The target is L-threonylcarbamoyladenylate synthase from Euryarchaeota.

Target sequence: MKISVSITEAVDLLKHGDVVVYPTETVYGLGCDIYSKNAVKKIYEIKKRPSDKPLSIAVADFDTIEDLAFIPNRDILRILLSRPITVVLKKKRSVPDYITGNSNKIGIRLPQHPIAYDLIKNFGSPITSTSANISGGAPPKSIDQVMLDIPFIDGGVVSGIPSTVVDLIDKKIIRSGIDDDFVMNILKDFMRKI

Starting nanobody, numbered sequentially along the chain: QVQLQESGGGLVQAGDSLRLSCTTSGSISDIRSMGWFRQAPGEEREFGASILRDGFTNYADSVKGRFTISRDNAKNTVYLQMNSLKAEDTAVYYCAASKGFLSSRASKYDYWGQGTQVTVSS

Folding the sequences together gives this model.
Amino acid sequence: MKISVSITEAVDLLKHGDVVVYPTETVYGLGCDIYSKNAVKKIYEIKKRPSDKPLSIAVADFDTIEDLAFIPNRDILRILLSRPITVVLKKKRSVPDYITGNSNKIGIRLPQHPIAYDLIKNFGSPITSTSANISGGAPPKSIDQVMLDIPFIDGGVVSGIPSTVVDLIDKKIIRSGIDDDFVMNILKDFMRKI
Amino acid sequence: QVQLQESGGGLVQAGDSLRLSCTTSGSISDIRSMGWFRQAPGEEREFGASILRDGFTNYADSVKGRFTISRDNAKNTVYLQMNSLKAEDTAVYYCAASKGFLSSRASKYDYWGQGTQVTVSS
């Protein structure tokens, strides 16, 4: 049975190695403490996701990214993360290997939704950023579309259009989504700069 | 409201080992991470290692493989085992604690000890 929780209750769940459903400006996400190996294992089991497919992470502030990843261009990263865009960077050792498998890359999101921001800010640590559905299914834009029996924060109806995923290491779009034209223009400028 | 006390510093020769301890007391229930930083004369405070309450660790490249951070939660103590010491390891070693996740940046640590001197002679 799906249970509605407050942000405070969701923070307590995260601190105890549990999983929560939370709204973003794109889709509903499935979050846990990235430093809880057992909680991350629950995410893969819930989603029926292959263990070699990496998860992305969500942060509440830009400066936290300096501890998690190498930033090739701070101005471009700040511009991209002002939008609902997932940016792939070279990870630092502070990102556990079980998040990224054999990859040296990490996808990072700075959610614009006030509930997601407050959840991550009050928890004080990064959380997983993945859609709240079984792999291959449609990402949910409302709680009614979340088929998972997981505690949730109800943020109403969100856009339902997944984030664009851009790789700043290889300078290419990995997945088109919201604002992909804007991302393409930023990438062209980044590749052309002198 | 949180007190950190380092111990175990001293004078050793290159190649020796040394174990530093940092005991926490006070209102420690909210502390999620602890770290060791070091400062040589005339230098900025440099990250050495950090550890989360659940045991996840991070190391600076300069000490990885030689230094090991560990914790004993029952004793509220974090250790830094320093092996194969070099003259460039000479510094004051500071223990630090944070309510947040582990960080290599000193500005992210809320509480600091007074430091313990480690001197490595040739």

All structures and effects on binding described here are computed predictions, not measurements.

## Variant 1: R32Y

Problem: The starting nanobody is the first reference, meaning the best design so far. What does R32Y, in CDR1, do to it?

Solution: The edit is predicted to diminish binding sharply. The binder's Arg32 makes a salt bridge with target Asp33 and a hydrogen bond to target Ser125. Tyrosine has no positive charge to offer the aspartate, and the variant finds no reliable placement on the target.

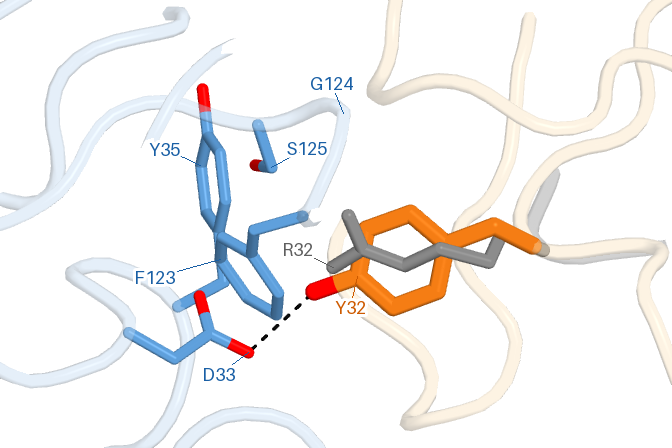
R32Y near target Asp33 and Ser125, with the old side chain gray, the new one orange and target residues blue. Only one of the repeated predictions is pictured each time, with dashes for its possible hydrogen bonds; the text goes by what most predictions agree on, which may be fewer bonds.

## Variant 2: R32K

Problem: Can lysine, also positively charged, stand in for arginine through R32K?

Solution: Predicted binding is greatly reduced, and the binder's position becomes uncertain. Charge alone is evidently insufficient. Arginine's longer reach and flat, branched tip may be what let it engage target Asp33 and Ser125 together.

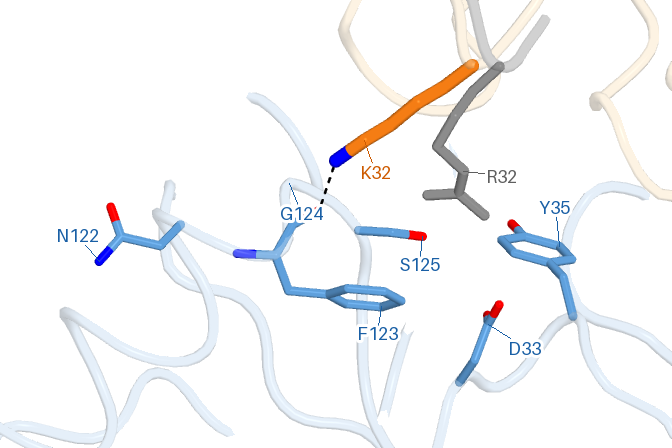
R32K with target Asp33, Asn122 and Ser125.

## Variant 3: R105Y

Problem: How does the binder respond to an aromatic ring in CDR3, with R105Y?

Solution: The modelled interface deteriorates badly. The binder's Arg105 lies against a target helix, resting on Asp63, hydrogen bonding to its backbone and forming a salt bridge with Asp67. With tyrosine, no convincing complex emerges, perhaps because a bulky, neutral ring sits poorly on this acidic surface.

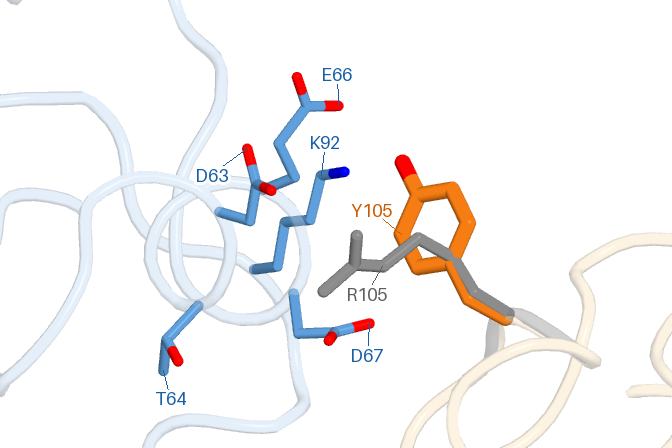
R105Y, laid onto the earlier design's pose, with target Asp63, Glu66 and Asp67.

## Variant 4: R32G

Problem: What happens when R32G removes this CDR1 side chain altogether?

Solution: This is predicted to weaken binding severely. Glycine has no side chain to reach target Asp33 or Ser125, and the binder has no dependable pose. Since removing bulk does not help, the trouble with tyrosine and lysine probably lies in losing arginine's interactions.

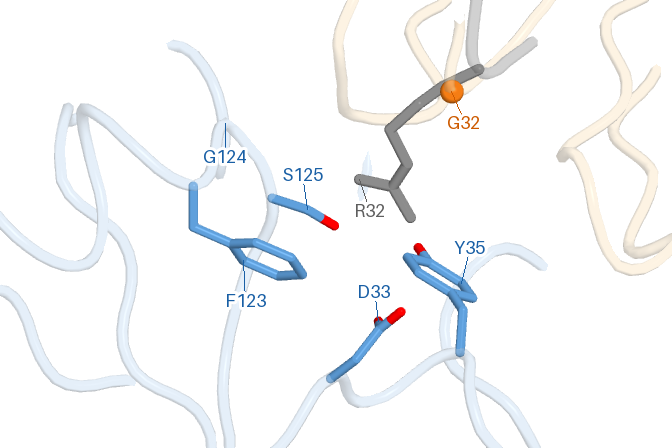
R32G with target Asp33, Tyr35 and Ser125.

## Variant 5: F56I

Problem: F56I trades an aromatic side chain in CDR2 for a branched aliphatic one. How does it fare?

Solution: Predicted binding is reduced. The binder's Phe56 spans the target loop residues Tyr35, Ser94 and Pro96, whereas isoleucine reaches only Tyr35. Elsewhere, binder Lys64 moves away from the similarly charged target Arg93, and binder Arg105 gains a salt bridge with target Glu66 but loses its hydrogen bond to the Asp63 backbone. The broad ring seems to cover this patch better.

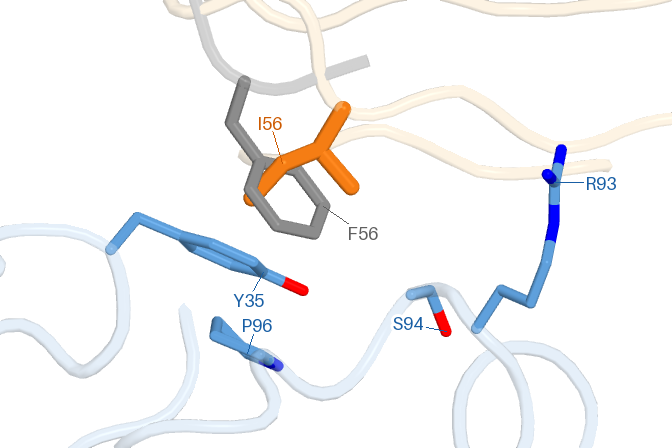
F56I with target Tyr35, Ser94 and Pro96.

## Variant 6: F101R

Problem: The target carries many acidic residues. What comes of adding a positive charge to CDR3 with F101R?

Solution: The modelled interface deteriorates drastically, leaving no trustworthy pose. The binder's Phe101 nestles among target Tyr35, Thr64, Asp67, Ser125 and Pro126. Despite the nearby aspartate, this site probably calls for a nonpolar ring, and a charged group would be costly to bury there.

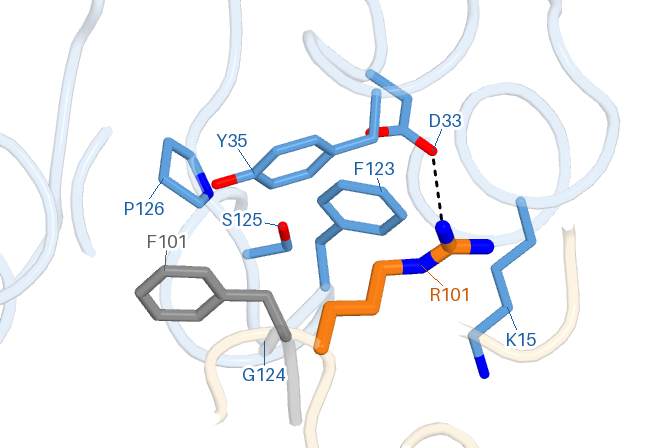
F101R with target Asp33, Tyr35 and Pro126.

## Variant 7: L102I

Problem: Does moving a side chain's branch point matter, as L102I does in CDR3?

Solution: The edit is predicted to strengthen binding. The binder's Leu102 only grazes target Ser94, while Ile102 rests against target Tyr35. Binder Arg32 also gains a hydrogen bond to the backbone of target Phe123. Branching closer to the backbone may present the nonpolar surface to the tyrosine ring more effectively. This variant becomes the reference.

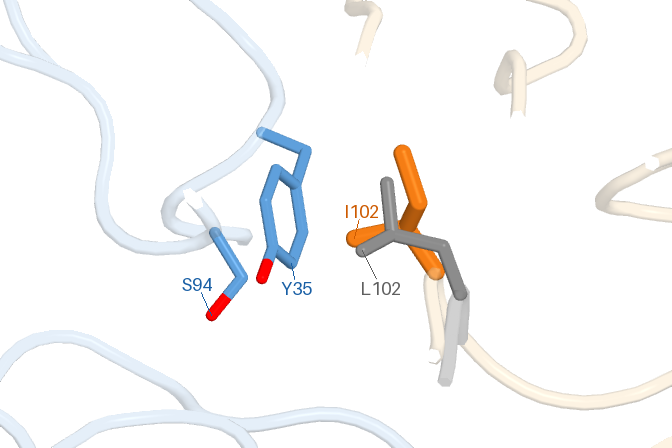
L102I with target Tyr35 and Ser94.

## Variant 8: R105K

Problem: With L102I in place, what is the effect of R105K in CDR3?

Solution: It is predicted to diminish binding. In this reference, Arg105 forms salt bridges with target Asp63 and Asp67 and a hydrogen bond to the Asp63 backbone. Lysine gives these up to pair with target Glu66. Binder Lys108 also shifts from target Asp63 to Asp61, and binder Arg32 exchanges the target's Phe123 backbone for Ser125. In this arrangement, lysine's compact tip seems unable to reproduce arginine's network.

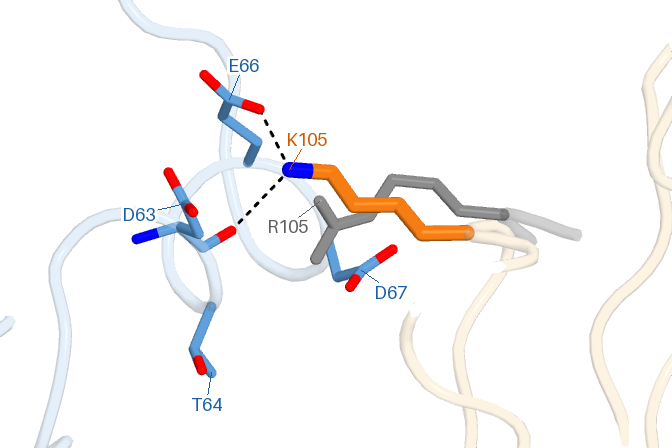
R105K with target Asp63, Glu66 and Asp67.

## Variant 9: N58R

Problem: What follows when N58R puts a long, basic side chain in CDR2?

Solution: Predicted binding is reduced by a wide margin, and the binder no longer docks convincingly. Its Asn58 merely brushes target Arg93 and Ser94, so little direct contact is at stake. Arginine may crowd that loop or be repelled by the target's Arg93.

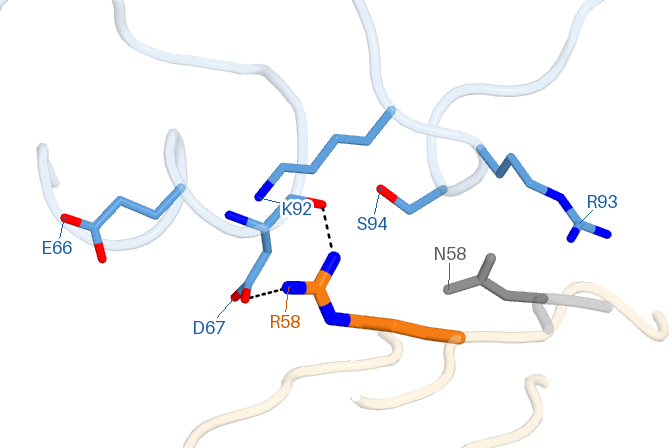
N58R with target Asp67, Lys92, Arg93 and Ser94.

## Variant 10: D54E

Problem: D54E lengthens an acidic CDR2 side chain by one carbon. Does the interface notice?

Solution: The modelled interface improves. Both Asp54 and Glu54 sit near the similarly charged target Asp33, so the local contacts do not explain the gain. Elsewhere, binder Asn58 gains a hydrogen bond to target Asp67, binder Lys108 forms a salt bridge with target Asp61, and binder Lys64 leaves the positive target Arg93. Binder Arg32 and Phe56 lose touch with target Phe123 and Ser94, respectively. A more favorable overall seating may be responsible. The reference now carries D54E+L102I.

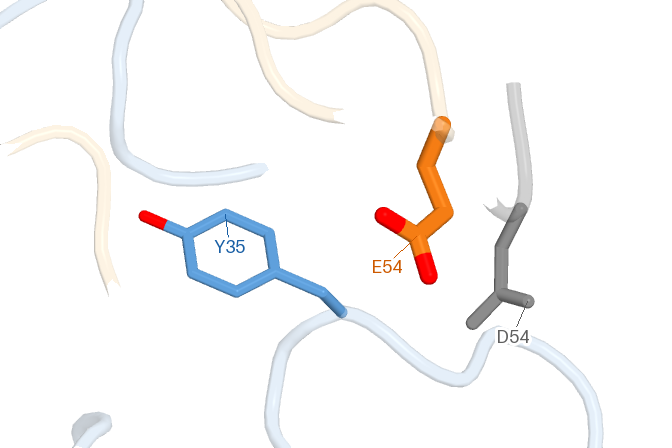
D54E with target Tyr35.

## Variant 11: R105K

Problem: How does R105K behave against the D54E+L102I reference?

Solution: Predicted binding is essentially unchanged. Here the binder's Arg105 engages only target Asp63, through packing and a salt bridge. Lysine keeps the packing and pairs with target Glu66 instead. Arginine now has a smaller role, which may be why the same edit costs less than before. The reference retains Arg105.

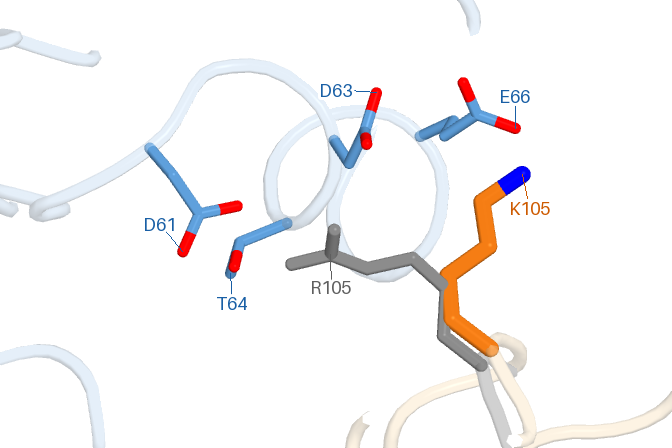
R105K with target Asp61, Asp63 and Glu66.

## Variant 12: S103T

Problem: What does the extra methyl group of S103T do in CDR3?

Solution: The edit is predicted to weaken binding. The binder's Ser103 makes only glancing contact with target Asp67 in this reference, and threonine forms a hydrogen bond to it. However, the salt bridges from binder Arg105 to target Asp63 and from binder Lys108 to target Asp61 disappear, with Arg105 hydrogen bonding to target Thr64 instead. The local gain seems to be outweighed by losses along the loop.

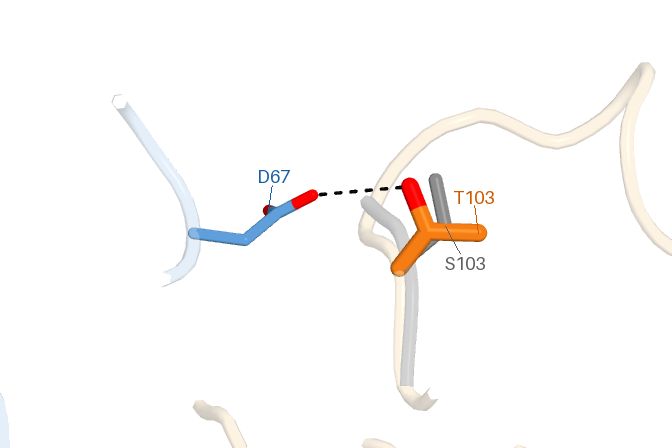
S103T with target Asp67.

## Variant 13: F101L

Problem: Can another hydrophobic residue replace phenylalanine in CDR3, as in F101L?

Solution: Predicted binding falls steeply. The reference's Phe101 contacts target Tyr35, Thr64, Asp67, Leu68, Ser125 and Pro126, and makes a backbone-to-backbone hydrogen bond with Gly124. Leucine keeps only Tyr35 and Pro126, and binder Asn58 loses its bond to target Asp67. The ring's size and shape appear necessary to span the gap between the target's loops and helix.

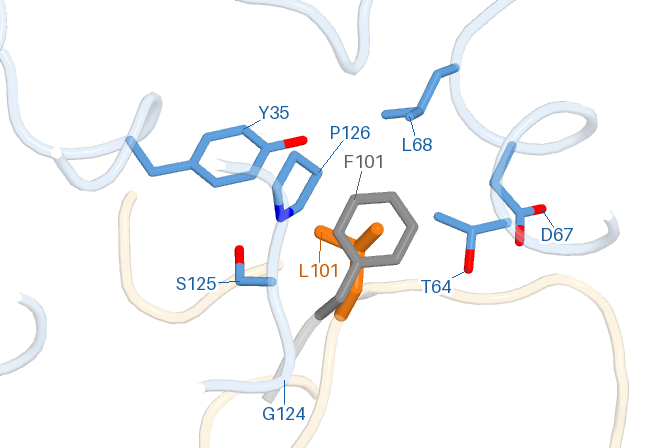
F101L with target Tyr35, Thr64, Leu68 and Pro126.

## Variant 14: R32V

Problem: How does the present reference take a small, nonpolar residue in CDR1, through R32V?

Solution: The modelled interface deteriorates severely, with no credible binding pose. Valine cannot replace the salt bridge between binder Arg32 and target Asp33. That pairing persists while arginine's hydrogen bonds come and go, suggesting that it is the essential part.

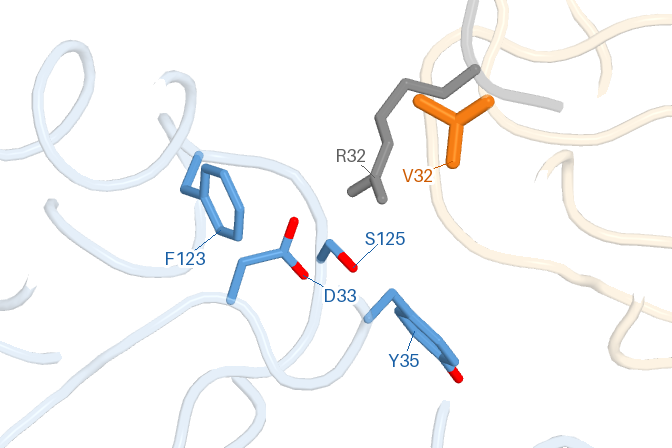
R32V with target Asp33, Tyr35 and Ser125.

## Variant 15: R105Q

Problem: R105Q keeps a long, polar side chain in CDR3 but removes its charge. What is the result?

Solution: Predicted binding stays about level. The binder's Arg105 packs and pairs with target Asp63, whereas glutamine makes no lasting contact with the target. That salt bridge therefore seems dispensable in this reference, so its loss alone is unlikely to explain the S103T result. The edit is not carried forward.

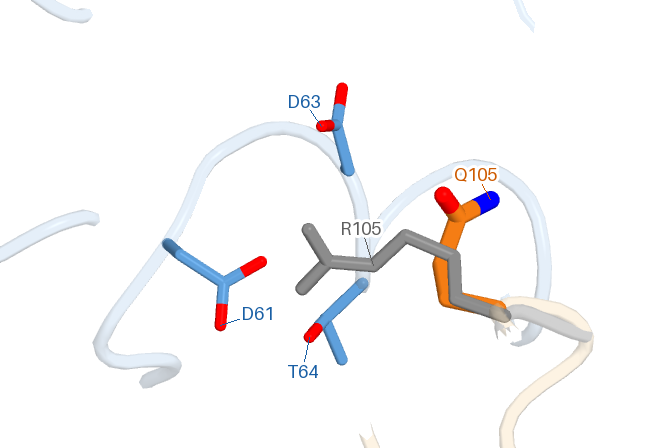
R105Q with target Asp61, Asp63 and Thr64.

## Variant 16: F101N

Problem: What happens with a small, polar amide in CDR3, introduced by F101N?

Solution: This is predicted to diminish binding greatly. Asn101 preserves the backbone hydrogen bond with target Gly124 but none of phenylalanine's packing. Binder Glu54 comes to rest on target Tyr35, without making up the loss. The position's value apparently lies mostly in its side chain.

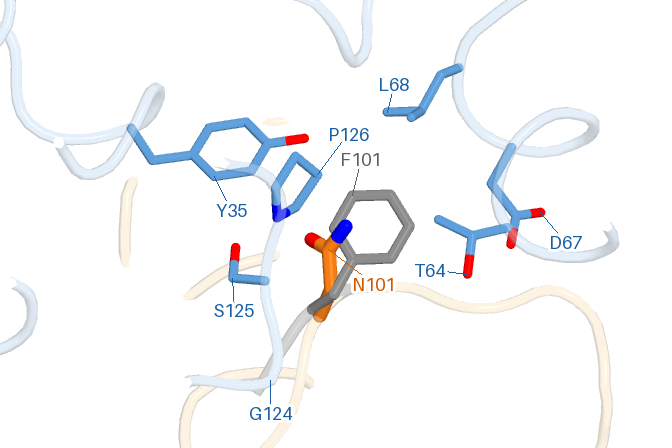
F101N with target Tyr35, Leu68, Gly124 and Pro126.

## Variant 17: L52M

Problem: Does a more flexible hydrophobic side chain in CDR2, from L52M, make a difference?

Solution: Predicted binding is much the same. Leucine and methionine both lie against target Tyr35, suggesting that this contact needs nonpolar surface more than an exact shape. The reference keeps Leu52.

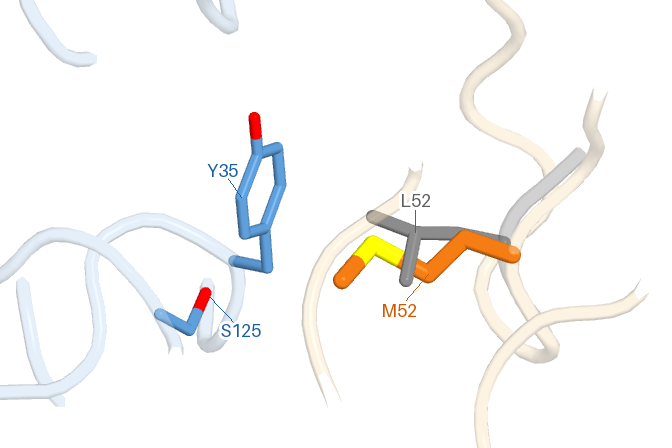
L52M with target Tyr35 and Ser125.

## What the predictions favor

The best design overall is D54E+L102I. Its interface is modelled with confidence, and it is predicted to bind far better than the starting nanobody.

Final sequence: QVQLQESGGGLVQAGDSLRLSCTTSGSISDIRSMGWFRQAPGEEREFGASILREGFTNYADSVKGRFTISRDNAKNTVYLQMNSLKAEDTAVYYCAASKGFISSRASKYDYWGQGTQVTVSS

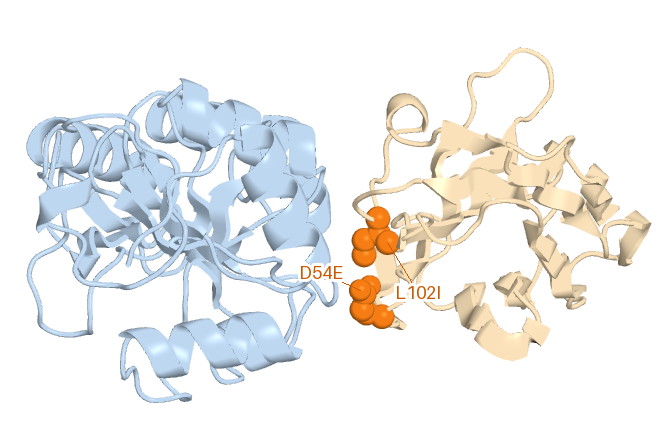
The final complex, with the target pale blue, the binder pale orange and the side chains that differ from the start as orange spheres.

The predictions favor two anchors on the binder: Arg32, paired with target Asp33, and Phe101, lodged among target Tyr35, Pro126 and the helix bearing Thr64, Asp67 and Leu68. Every replacement tried at either position, even a chemically similar one, is predicted to weaken binding greatly.

Around target Tyr35, they favor nonpolar side chains: phenylalanine at binder position 56, which also reaches target Pro96, and leucine or methionine at 52. Isoleucine at 102 and glutamate at 54 are preferred too, though their benefit may be partly indirect, since Ile102's contact with Tyr35 is not evident in the final model.

Along the target's acidic stretch, polar partners are favored. Binder Asn58 and Ser104 hydrogen bond to target Asp67, and binder Arg105 and Lys108 pair with target Asp63 and Asp61. Position 105 accepts lysine or glutamine in the final design, although lysine and tyrosine each lower predicted binding in earlier references.

Besides replacing either anchor, the changes to avoid are a smaller aliphatic residue at 56, arginine at 58 beside target Arg93, and threonine at 103, where a new hydrogen bond comes at the expense of neighboring contacts.